Researcher: The target is a DUF2147 domain-containing protein from Alphaproteobacteria: MKPCSLPIAAASLLALCWPAAASAEPYYGLWRNPKDSVRVRTHPCGARLCGTVEWANDKAKADAREGGTENLVGTELFRDFRPGKNDIWRGKVFVPDMNKTFSGTLTVTDGGGTLRARGCLFAGVGCKSQYWTRIDEAAPR

The starting nanobody, numbered sequentially along its chain, is: QLQLVESGGGLVQAGGSMRLSCAASRNIGNLITGWHRQAPGKQRELVAKILFGVTIYADSVKGRFTISRDNTKNTVYLQMNSLKVEDTAVYYCAAKDVWDASDYWGQGTQVTVSS

Folding the sequences together gives this model.
């Protein structure tokens, strides 16, 4: 019996580089707002990006209670953000002081050190940006 | 900067009505605006606040007080009906930026409800 030899076809594996588009990895971490009254942990929530209050000062807690949010720590402020054009993430921002959500965007800048949070009150009206600072942790992302 | 100036306070008998006004020095369309009060020996408490037609009232004033805002005049109003002696306080106009949490306060106006 002759041995069967099978040709090995060397298929050129072009690595299917999934476009490294819109990775949420740079968006994860712990962030403080400009007044350091609230600290938010950004994390995955399904296929989206969310941000949950990990710490808040007494004034921020009192203001949230006035709006009907009894437990500000553990509350999601950044809700269901998804990637958009130009690496700008779009979603909703919860404002505990009025118990309402508004449209917003998130963008990481300064090599991952700054989270630009932009919120608009109504249909592109009343927009403002805030620049949140990353808090270094024992295992920063 | 934002300046807030209250007016309309004074003395009123129980069961009466009074309207407070708060004039702002600039556009307030994107601010949470409203009223707080402080009775002697008590902590300041929310009375009412408004943003884009959404209102929040303290339980103690629901049905008696009405907050409104005229953006063309940059003015916030508090209509107080069926006043009680317990409504006696200094009433402060307040504004808060929704995004940066900056607080602005007026100097207050005295409301005294006599029995």
């Amino acid at each position: 019996m002759k041995p069967c030899s099978l040709p090995i076809a060397a298929a050129s594996l072009l690595a299917l580089c999934w476009p490294a588009a819109a990775s949420a990895e740079p968006y994860y971490g712990l962030w403080r707002n400009p007044k350091d009254s609230v600290r938010v942990r950004t994390h995955p929530c399904g296929a989206r990006l969310c941000g949950t209050v990990e710490w808040a000062n007494d004034k921020a807690k009192a203001d949230a209670r006035e709006g009907g949010t009894e437990n500000l720590v553990g509350t999601e402020l950044f809700r269901d953000f998804r990637p958009g054009k130009n690496d700008i993430w779009r979603g909703k921002v919860f404002v505990p002081d009025m118990n309402k959500t508004f449209s917003g965007t998130l963008t990481v800048t300064d090599g991952g050190g700054t989270l630009r949070a932009r919120g608009c009150l109504f249909a592109g009206v009343g927009c403002k940006s805030q620049y949140w600072t990353r808090i270094d942790e024992a295992a920063p992302r | 900067q934002l300046q807030l100036v209250e007016s309309g306070g004074g003395l009123v008998q129980a069961g009466g009505s009074m309207r407070l006004s708060c004039a702002a020095s600039r556009n307030i369309g994107n601010l949470i605006t409203g009223w707080h009060r402080q009775a002697p020996g008590k902590q300041r408490e929310l009375v009412a606040k408004i943003l884009f037609g959404v209102t929040i009232y303290a339980d103690s004033v629901k049905g008696r007080f009405t907050i409104s805002r005229d953006n063309t005049k940059n003015t916030v109003y508090l209509q107080m009906n069926s006043l009680k002696v317990e409504d006696t306080a200094v009433y402060y106009c307040a504004a808060k930026d929704v995004w940066d949490a900056s607080d602005y306060w007026g100097q207050g106006t005295q409301v005294t409800v006599s029995s």

Modeller: Every structure and binding outcome here comes from prediction, and none from measurement.

Researcher: Binder Ile56, in CDR2, rests against target Gly67 and Met98. Does I56L reduce the binder's hold?

Modeller: No, the predicted hold becomes firmer, and this candidate becomes the running best. Leu56 keeps only Met98, while binder Phe52, Val98 and Asp100 gain contacts with target Gly126, Lys128 and Asn33, respectively. Leucine's different branching may let the binder settle better.

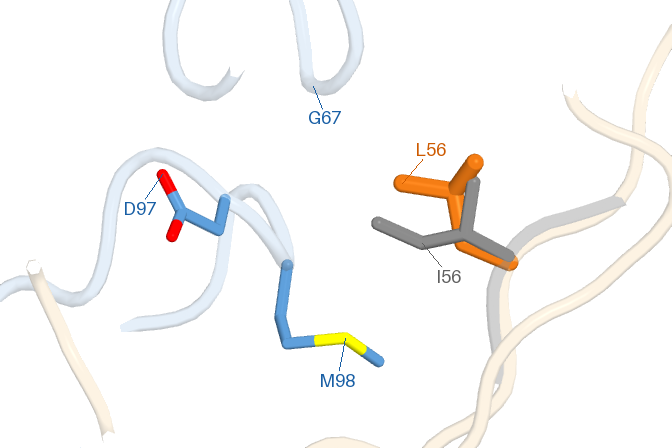
I56L near target Gly67 and Met98, with the old binder overlaid on the new pose, the old side chain gray, the new one orange and target residues blue. Dashes in these pictures mark polar contacts in a single prediction; the description keeps to bonds found in a majority of the models.

Researcher: In CDR2, Leu51 touches target Met98 and Phe102, and binder Val54 touches target Lys100 and Phe102. What does L51F/V54M do to the strength of the complex?

Modeller: It weakens the modelled complex, so both replacements are dropped. The larger side chains reach the same partners as before. Their bulk may fit less comfortably, but the contacts neither explain the loss nor single out either replacement.

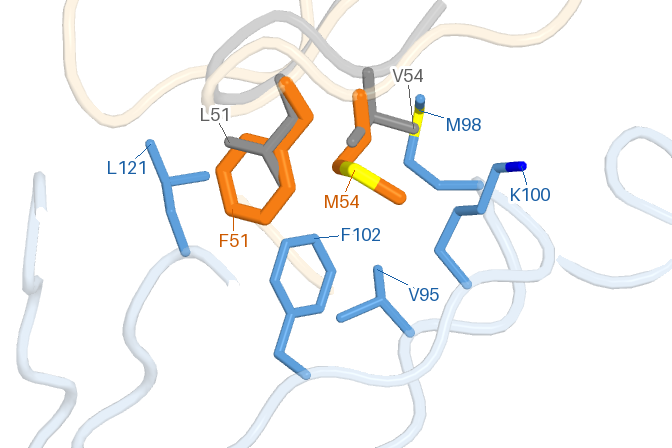
L51F/V54M beside target Met98, Lys100 and Phe102.

Researcher: Val98, in CDR3, lies against target Val95 and Lys128, and its backbone hydrogen-bonds to target Gln130. Is V98P worth synthesizing for tighter binding?

Modeller: No, it is predicted to bind worse, so valine stays. Proline only grazes target Val95, and neighbouring binder Trp99 loses its contacts with target Ser37, Leu77 and Phe94. Proline restricts the backbone and lacks an amide hydrogen, which probably disturbs the loop's fit.

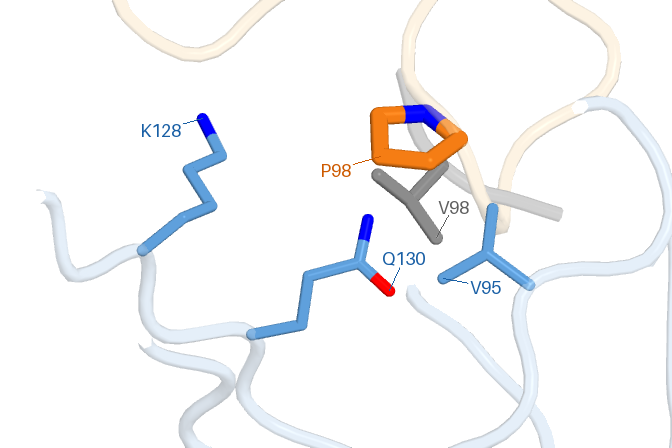
V98P with target Val95, Lys128 and Gln130.

Researcher: Ile32, in CDR1, sits against target Asp97 and Met98. Describe how I32Y binds compared with the running best.

Modeller: It binds far more weakly in the prediction and is set aside. Tyr32 keeps both partners and adds a hydrogen bond to target Asp97, but binder Lys96 loses its salt bridge to that aspartate, and binder Val54 and Val98 lose some packing. The large ring may displace its neighbours, costing more than the new bond returns.

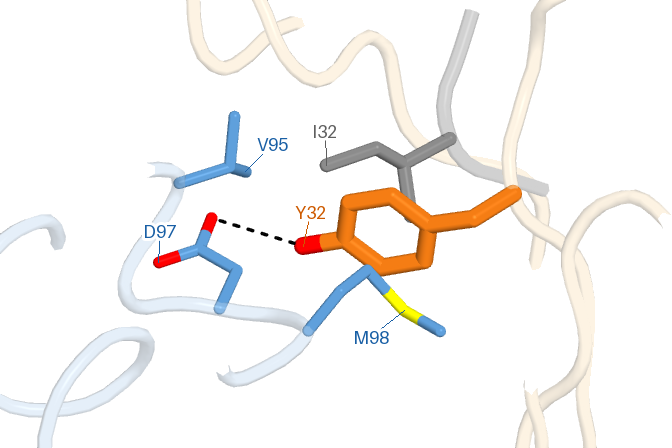
I32Y next to target Val95, Asp97 and Met98.

Researcher: Trp99, in CDR3, contacts target Leu77, Phe78, Val93, Pro96, Gln130 and Trp132, with hydrogen bonds to Asn33, Ser37 and the Phe94 backbone. Does W99Y bind less well than the running best?

Modeller: No, it is predicted to bind better, and it is carried forward. Tyr99 preserves those hydrogen bonds and nestles among target Leu77, Phe94, Val95, Pro96 and Trp132, while binder Ala101 reaches target Ala60. A smaller ring that still donates a hydrogen bond seems to suit this mostly hydrophobic pocket.

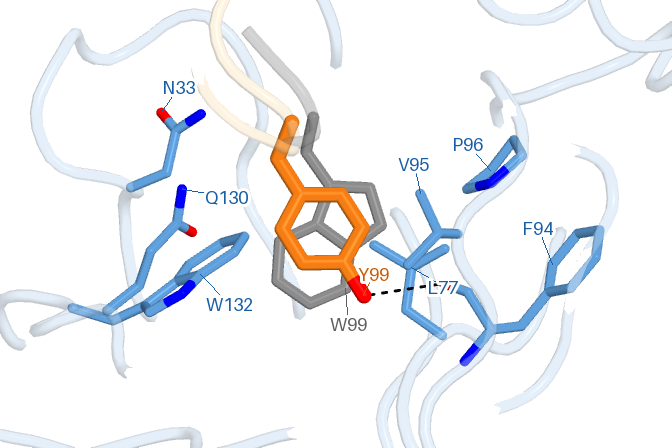
W99Y among target Leu77, Phe94, Val95, Pro96 and Trp132.

Researcher: With binder Tyr99 in that pocket, compare Y99N with the running best: which binds more tightly?

Modeller: The running best, by a wide predicted margin. Binder Asn99 touches only target Gln130, and binder Phe52 comes away from target Cys127 and Lys128. Asparagine can form hydrogen bonds but is probably too small and polar to stand in for the ring.

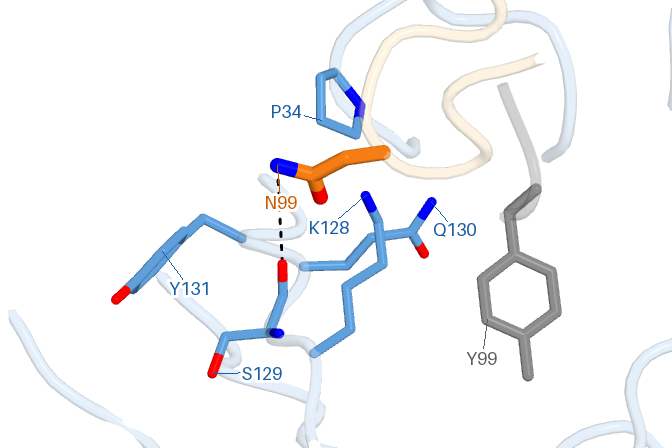
Y99N near target Lys128, Ser129 and Gln130, with the old binder overlaid on the new pose.

Researcher: Phe52, in CDR2, lies along target Gly126, Cys127 and Lys128. Does F52Q loosen the hold?

Modeller: Yes, the computed hold is reduced, so phenylalanine stays. Gln52 touches target Leu121 instead, and the salt bridge from binder Asp97 to target Lys128 disappears. A flat, nonpolar ring likely covers this stretch better than a flexible amide.

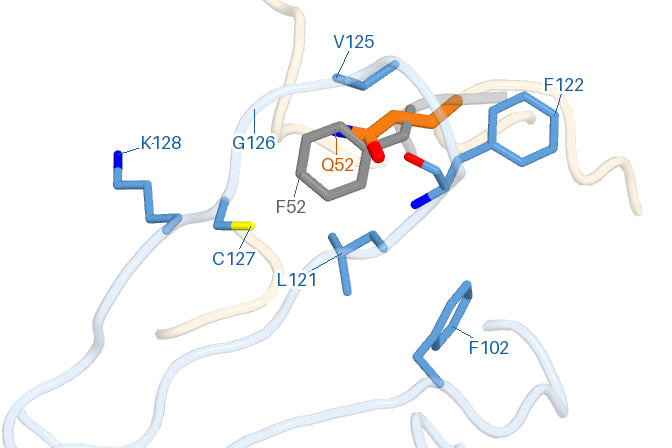
F52Q with target Leu121, Gly126, Cys127 and Lys128.

Researcher: Back to binder Tyr99, in the pocket around target Leu77 and Trp132: what does Y99V do to the strength of the complex?

Modeller: It is predicted to weaken it, and tyrosine stays. Val99 merely brushes target Pro34, Ser129 and Gln130, and the pocket contacts are gone. Being hydrophobic is apparently not enough without the ring's reach and hydrogen-bond donor.

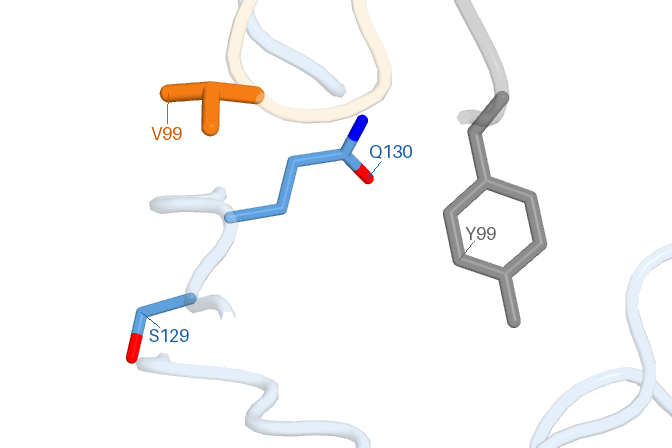
Y99V near target Ser129 and Gln130, with the old binder overlaid on the new pose.

Researcher: Binder Leu56 touches target Met98. Is the reversal, L56I, worth making for tighter binding?

Modeller: No, it is expected to bind worse. Isoleucine regains target Gly67, but binder Phe52 trades target Cys127 for Phe102 and Leu121, and binder Ala101 loses target Ala60. Leucine is again preferred, perhaps because branching here affects how other loops sit.

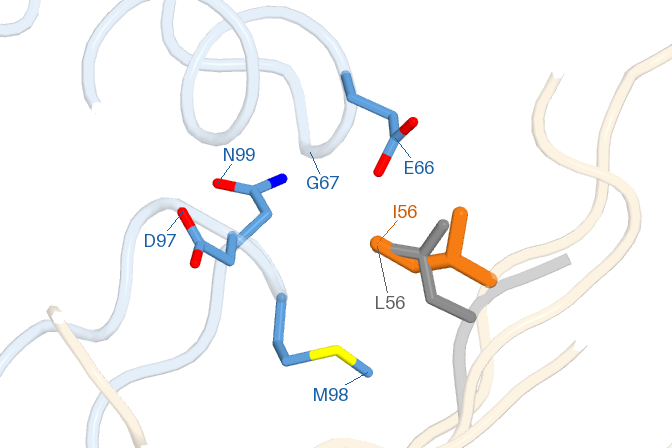
L56I beside target Gly67 and Met98.

Researcher: Given that same contact with target Met98, describe how L56A binds compared with the running best.

Modeller: More weakly, by prediction, so leucine remains. Ala56 hardly reaches the methionine, and binder Ala101 again loses target Ala60. A methyl group is probably too short to pack here.

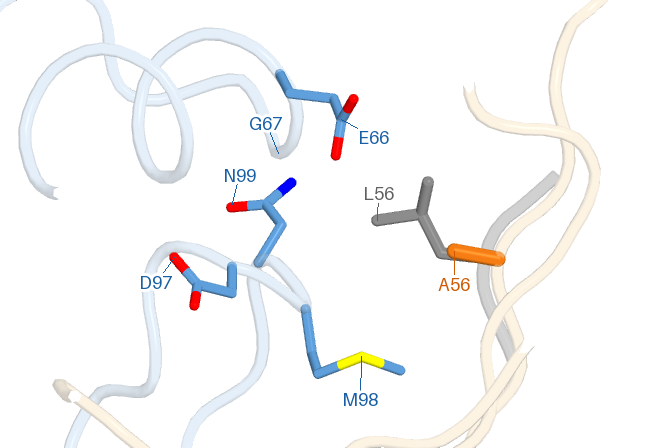
L56A beside target Gly67, Asp97 and Met98.

Researcher: Asn30 in CDR1 touches target Lys128, and Asp100 in CDR3 touches target Lys35. Does N30D/D100G bind less well than the running best?

Modeller: No, its predicted binding is better, and both replacements are kept. Asp30 adds a salt bridge and a backbone hydrogen bond to Lys128. Gly100 lightly touches target Ser37, Lys59, Ala60, Asp63 and Asp97, while binder Tyr99 gains target Val38 and a backbone bond to target Asp97. Some contacts go, including binder Lys96's bridge to that aspartate. Charge pairing may help, as may a flexible, uncharged glycine near acidic residues, but their contributions cannot be separated.

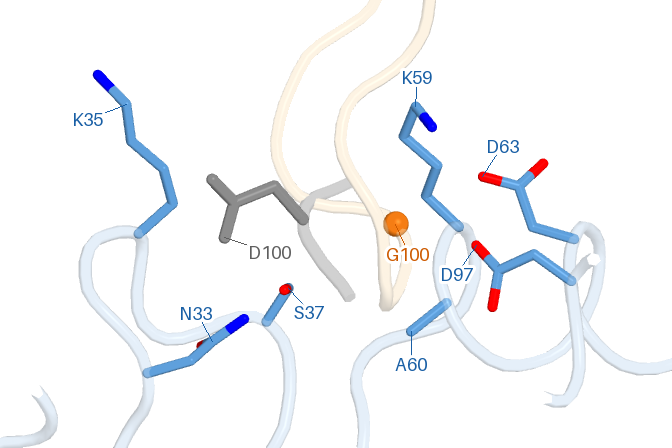
D100G among target Lys35, Ser37, Lys59, Asp63 and Asp97.

Researcher: Lys49, in CDR2, forms a salt bridge with target Glu66, hydrogen-bonds to the target's Asp97 backbone and leans on its Met98. Which binds more tightly, K49V or the running best?

Modeller: The running best, by far, in the prediction. The valine candidate cannot be placed reliably on the target, so there are no new contacts to interpret. Lysine's length and positive charge probably make it an anchor, and valine offers neither.

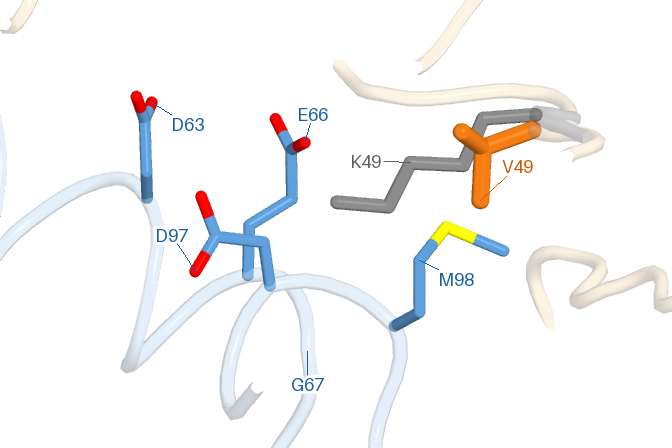
K49V near target Glu66, Asp97 and Met98, with the variant overlaid on the earlier design's pose.

Researcher: In CDR3, Lys96 pairs with target Asp63 but lies near the like-charged target Lys59, and binder Ser102 skims target Lys35 and Lys59. Does K96F/S102G reduce the hold?

Modeller: No, the predicted hold is about the same, and the running best stands. Phe96 just grazes target Asp63 and Glu66, and Gly102 grazes Lys59. Losing an attraction and a repulsion together may roughly cancel out.

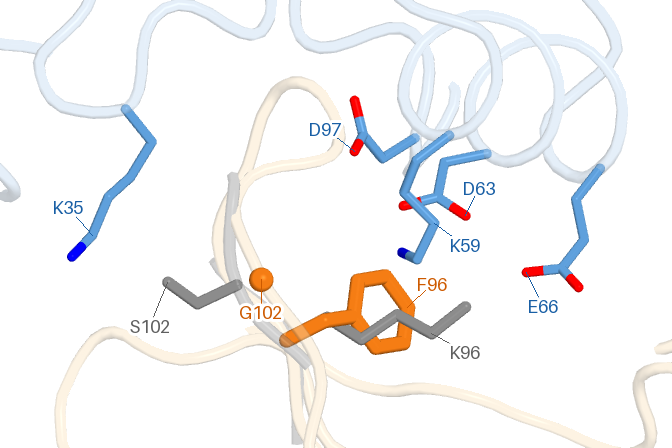
K96F/S102G with target Lys35, Lys59, Asp63 and Glu66.

Researcher: Binder Phe52 covers target Gly126 through Lys128, and Ala101 in CDR3 touches target Lys35. What does F52V/A101E do to the complex?

Modeller: It lowers the predicted strength, so neither is kept. Val52 contacts only target Leu121, while Glu101 makes hydrogen bonds with target Asn33, Lys35 and Lys59. Losing the ring may outweigh those bonds, though the glutamate's own effect is unknown.

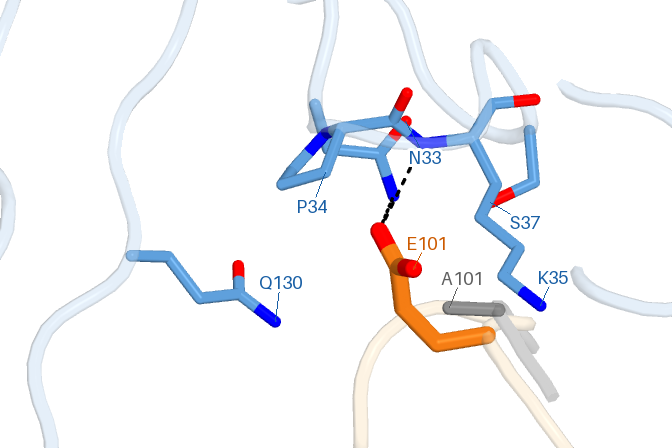
A101E beside target Asn33, Pro34 and Lys35.

Researcher: Binder Ile32 meets target Asp97 and Met98, and binder Tyr99 fills its pocket. Is I32L/Y99K worth synthesizing for tighter binding?

Modeller: No, it is predicted to bind far worse. The binder shifts on the target, Leu32 keeps only Met98, and Lys99 scarcely reaches target Pro34, Lys35 and Gln130. A charge likely suits the hydrophobic pocket poorly, although I32L may share the blame.

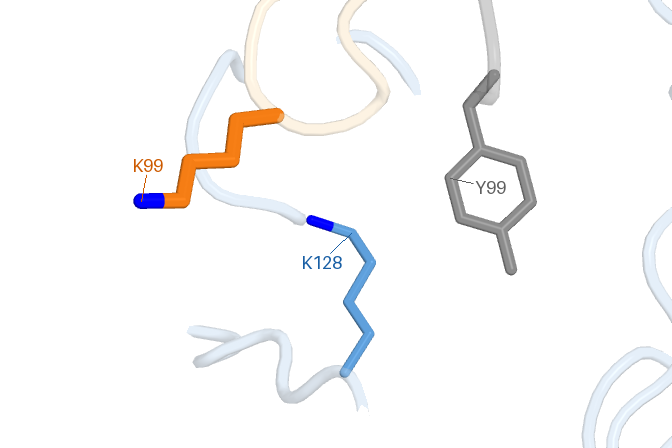
Y99K near target Lys128, with the old binder overlaid on the new pose.

Researcher: Binder Phe52 still lies along target Gly126 through Lys128. Describe how F52N compares with the running best.

Modeller: Its modelled binding is weaker, so the ring stays. Like glutamine and valine, asparagine contacts target Leu121 instead. Binder Asp30 and Asp97 both lose their salt bridges to target Lys128, suggesting that the ring helps keep those charges aligned.

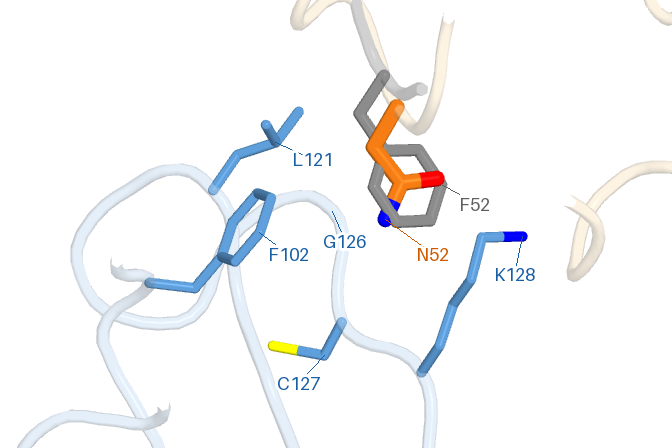
F52N with target Leu121, Gly126, Cys127 and Lys128.

Researcher: Binder Leu56 touches target Met98, and binder Val98 touches target Val95 and Lys128. Does L56Y/V98D bind less well than the running best?

Modeller: Yes, far less well by prediction. Tyr56 spreads over target Gly67, Met98 and Asn99 and bonds to the Glu66 backbone, while binder Asp98 turns to target Asn33, Lys35 and Gln130. Both salt bridges to target Lys128 vanish, and binder Tyr99 loses target Leu77. A charge in place of valine may pull CDR3 out of position, but either replacement could be responsible.

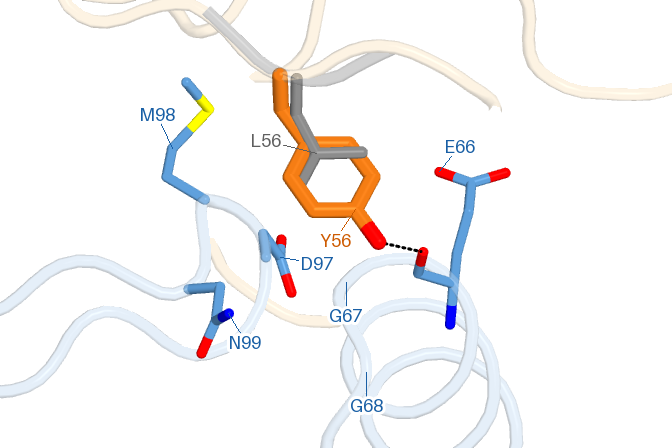
L56Y among target Glu66, Gly67, Met98 and Asn99.

Researcher: Which candidate is best overall?

Modeller: The one carrying N30D/I56L/W99Y/D100G. It is predicted to bind far better than the start, with a confidently modelled interface. Its sequence is: QLQLVESGGGLVQAGGSMRLSCAASRNIGDLITGWHRQAPGKQRELVAKILFGVTLYADSVKGRFTISRDNTKNTVYLQMNSLKVEDTAVYYCAAKDVYGASDYWGQGTQVTVSS

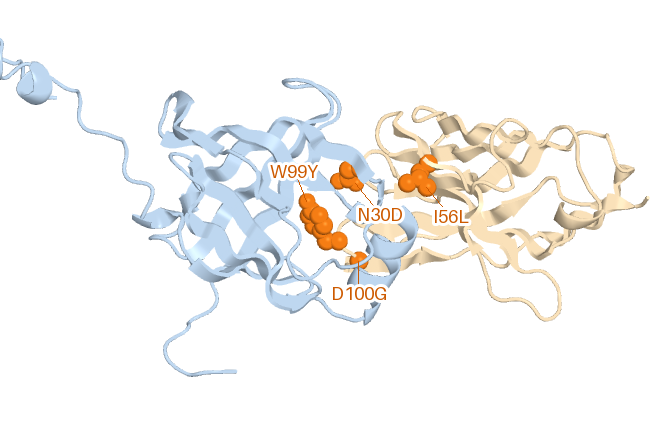
The final complex, with the target pale blue, the binder pale orange and side chains that differ from the start as orange spheres.

Researcher: What does this target want from a binder?

Modeller: The predictions favor an aromatic hydrogen-bond donor at binder position 99, tyrosine over tryptophan, for the pocket around target Leu77 and Trp132. They favor a long, positive Lys49 facing target Glu66, and medium-sized aliphatic side chains at binder positions 32, 51 and 56 around target Met98. Target Lys128 is best surrounded by binder Phe52 and Val98 for packing and Asp30 and Asp97 for charge pairing, though Asp30 is supported only together with Gly100. Binder positions 96 and 102 tolerate K96F/S102G.

They disfavor removing the rings at binder positions 52 and 99, swapping Lys49 for valine, putting tyrosine at 32 or proline at 98, and using isoleucine or alanine at 56. Extra hydrogen bonds do not appear to pay when they come at the cost of this packing and these salt bridges.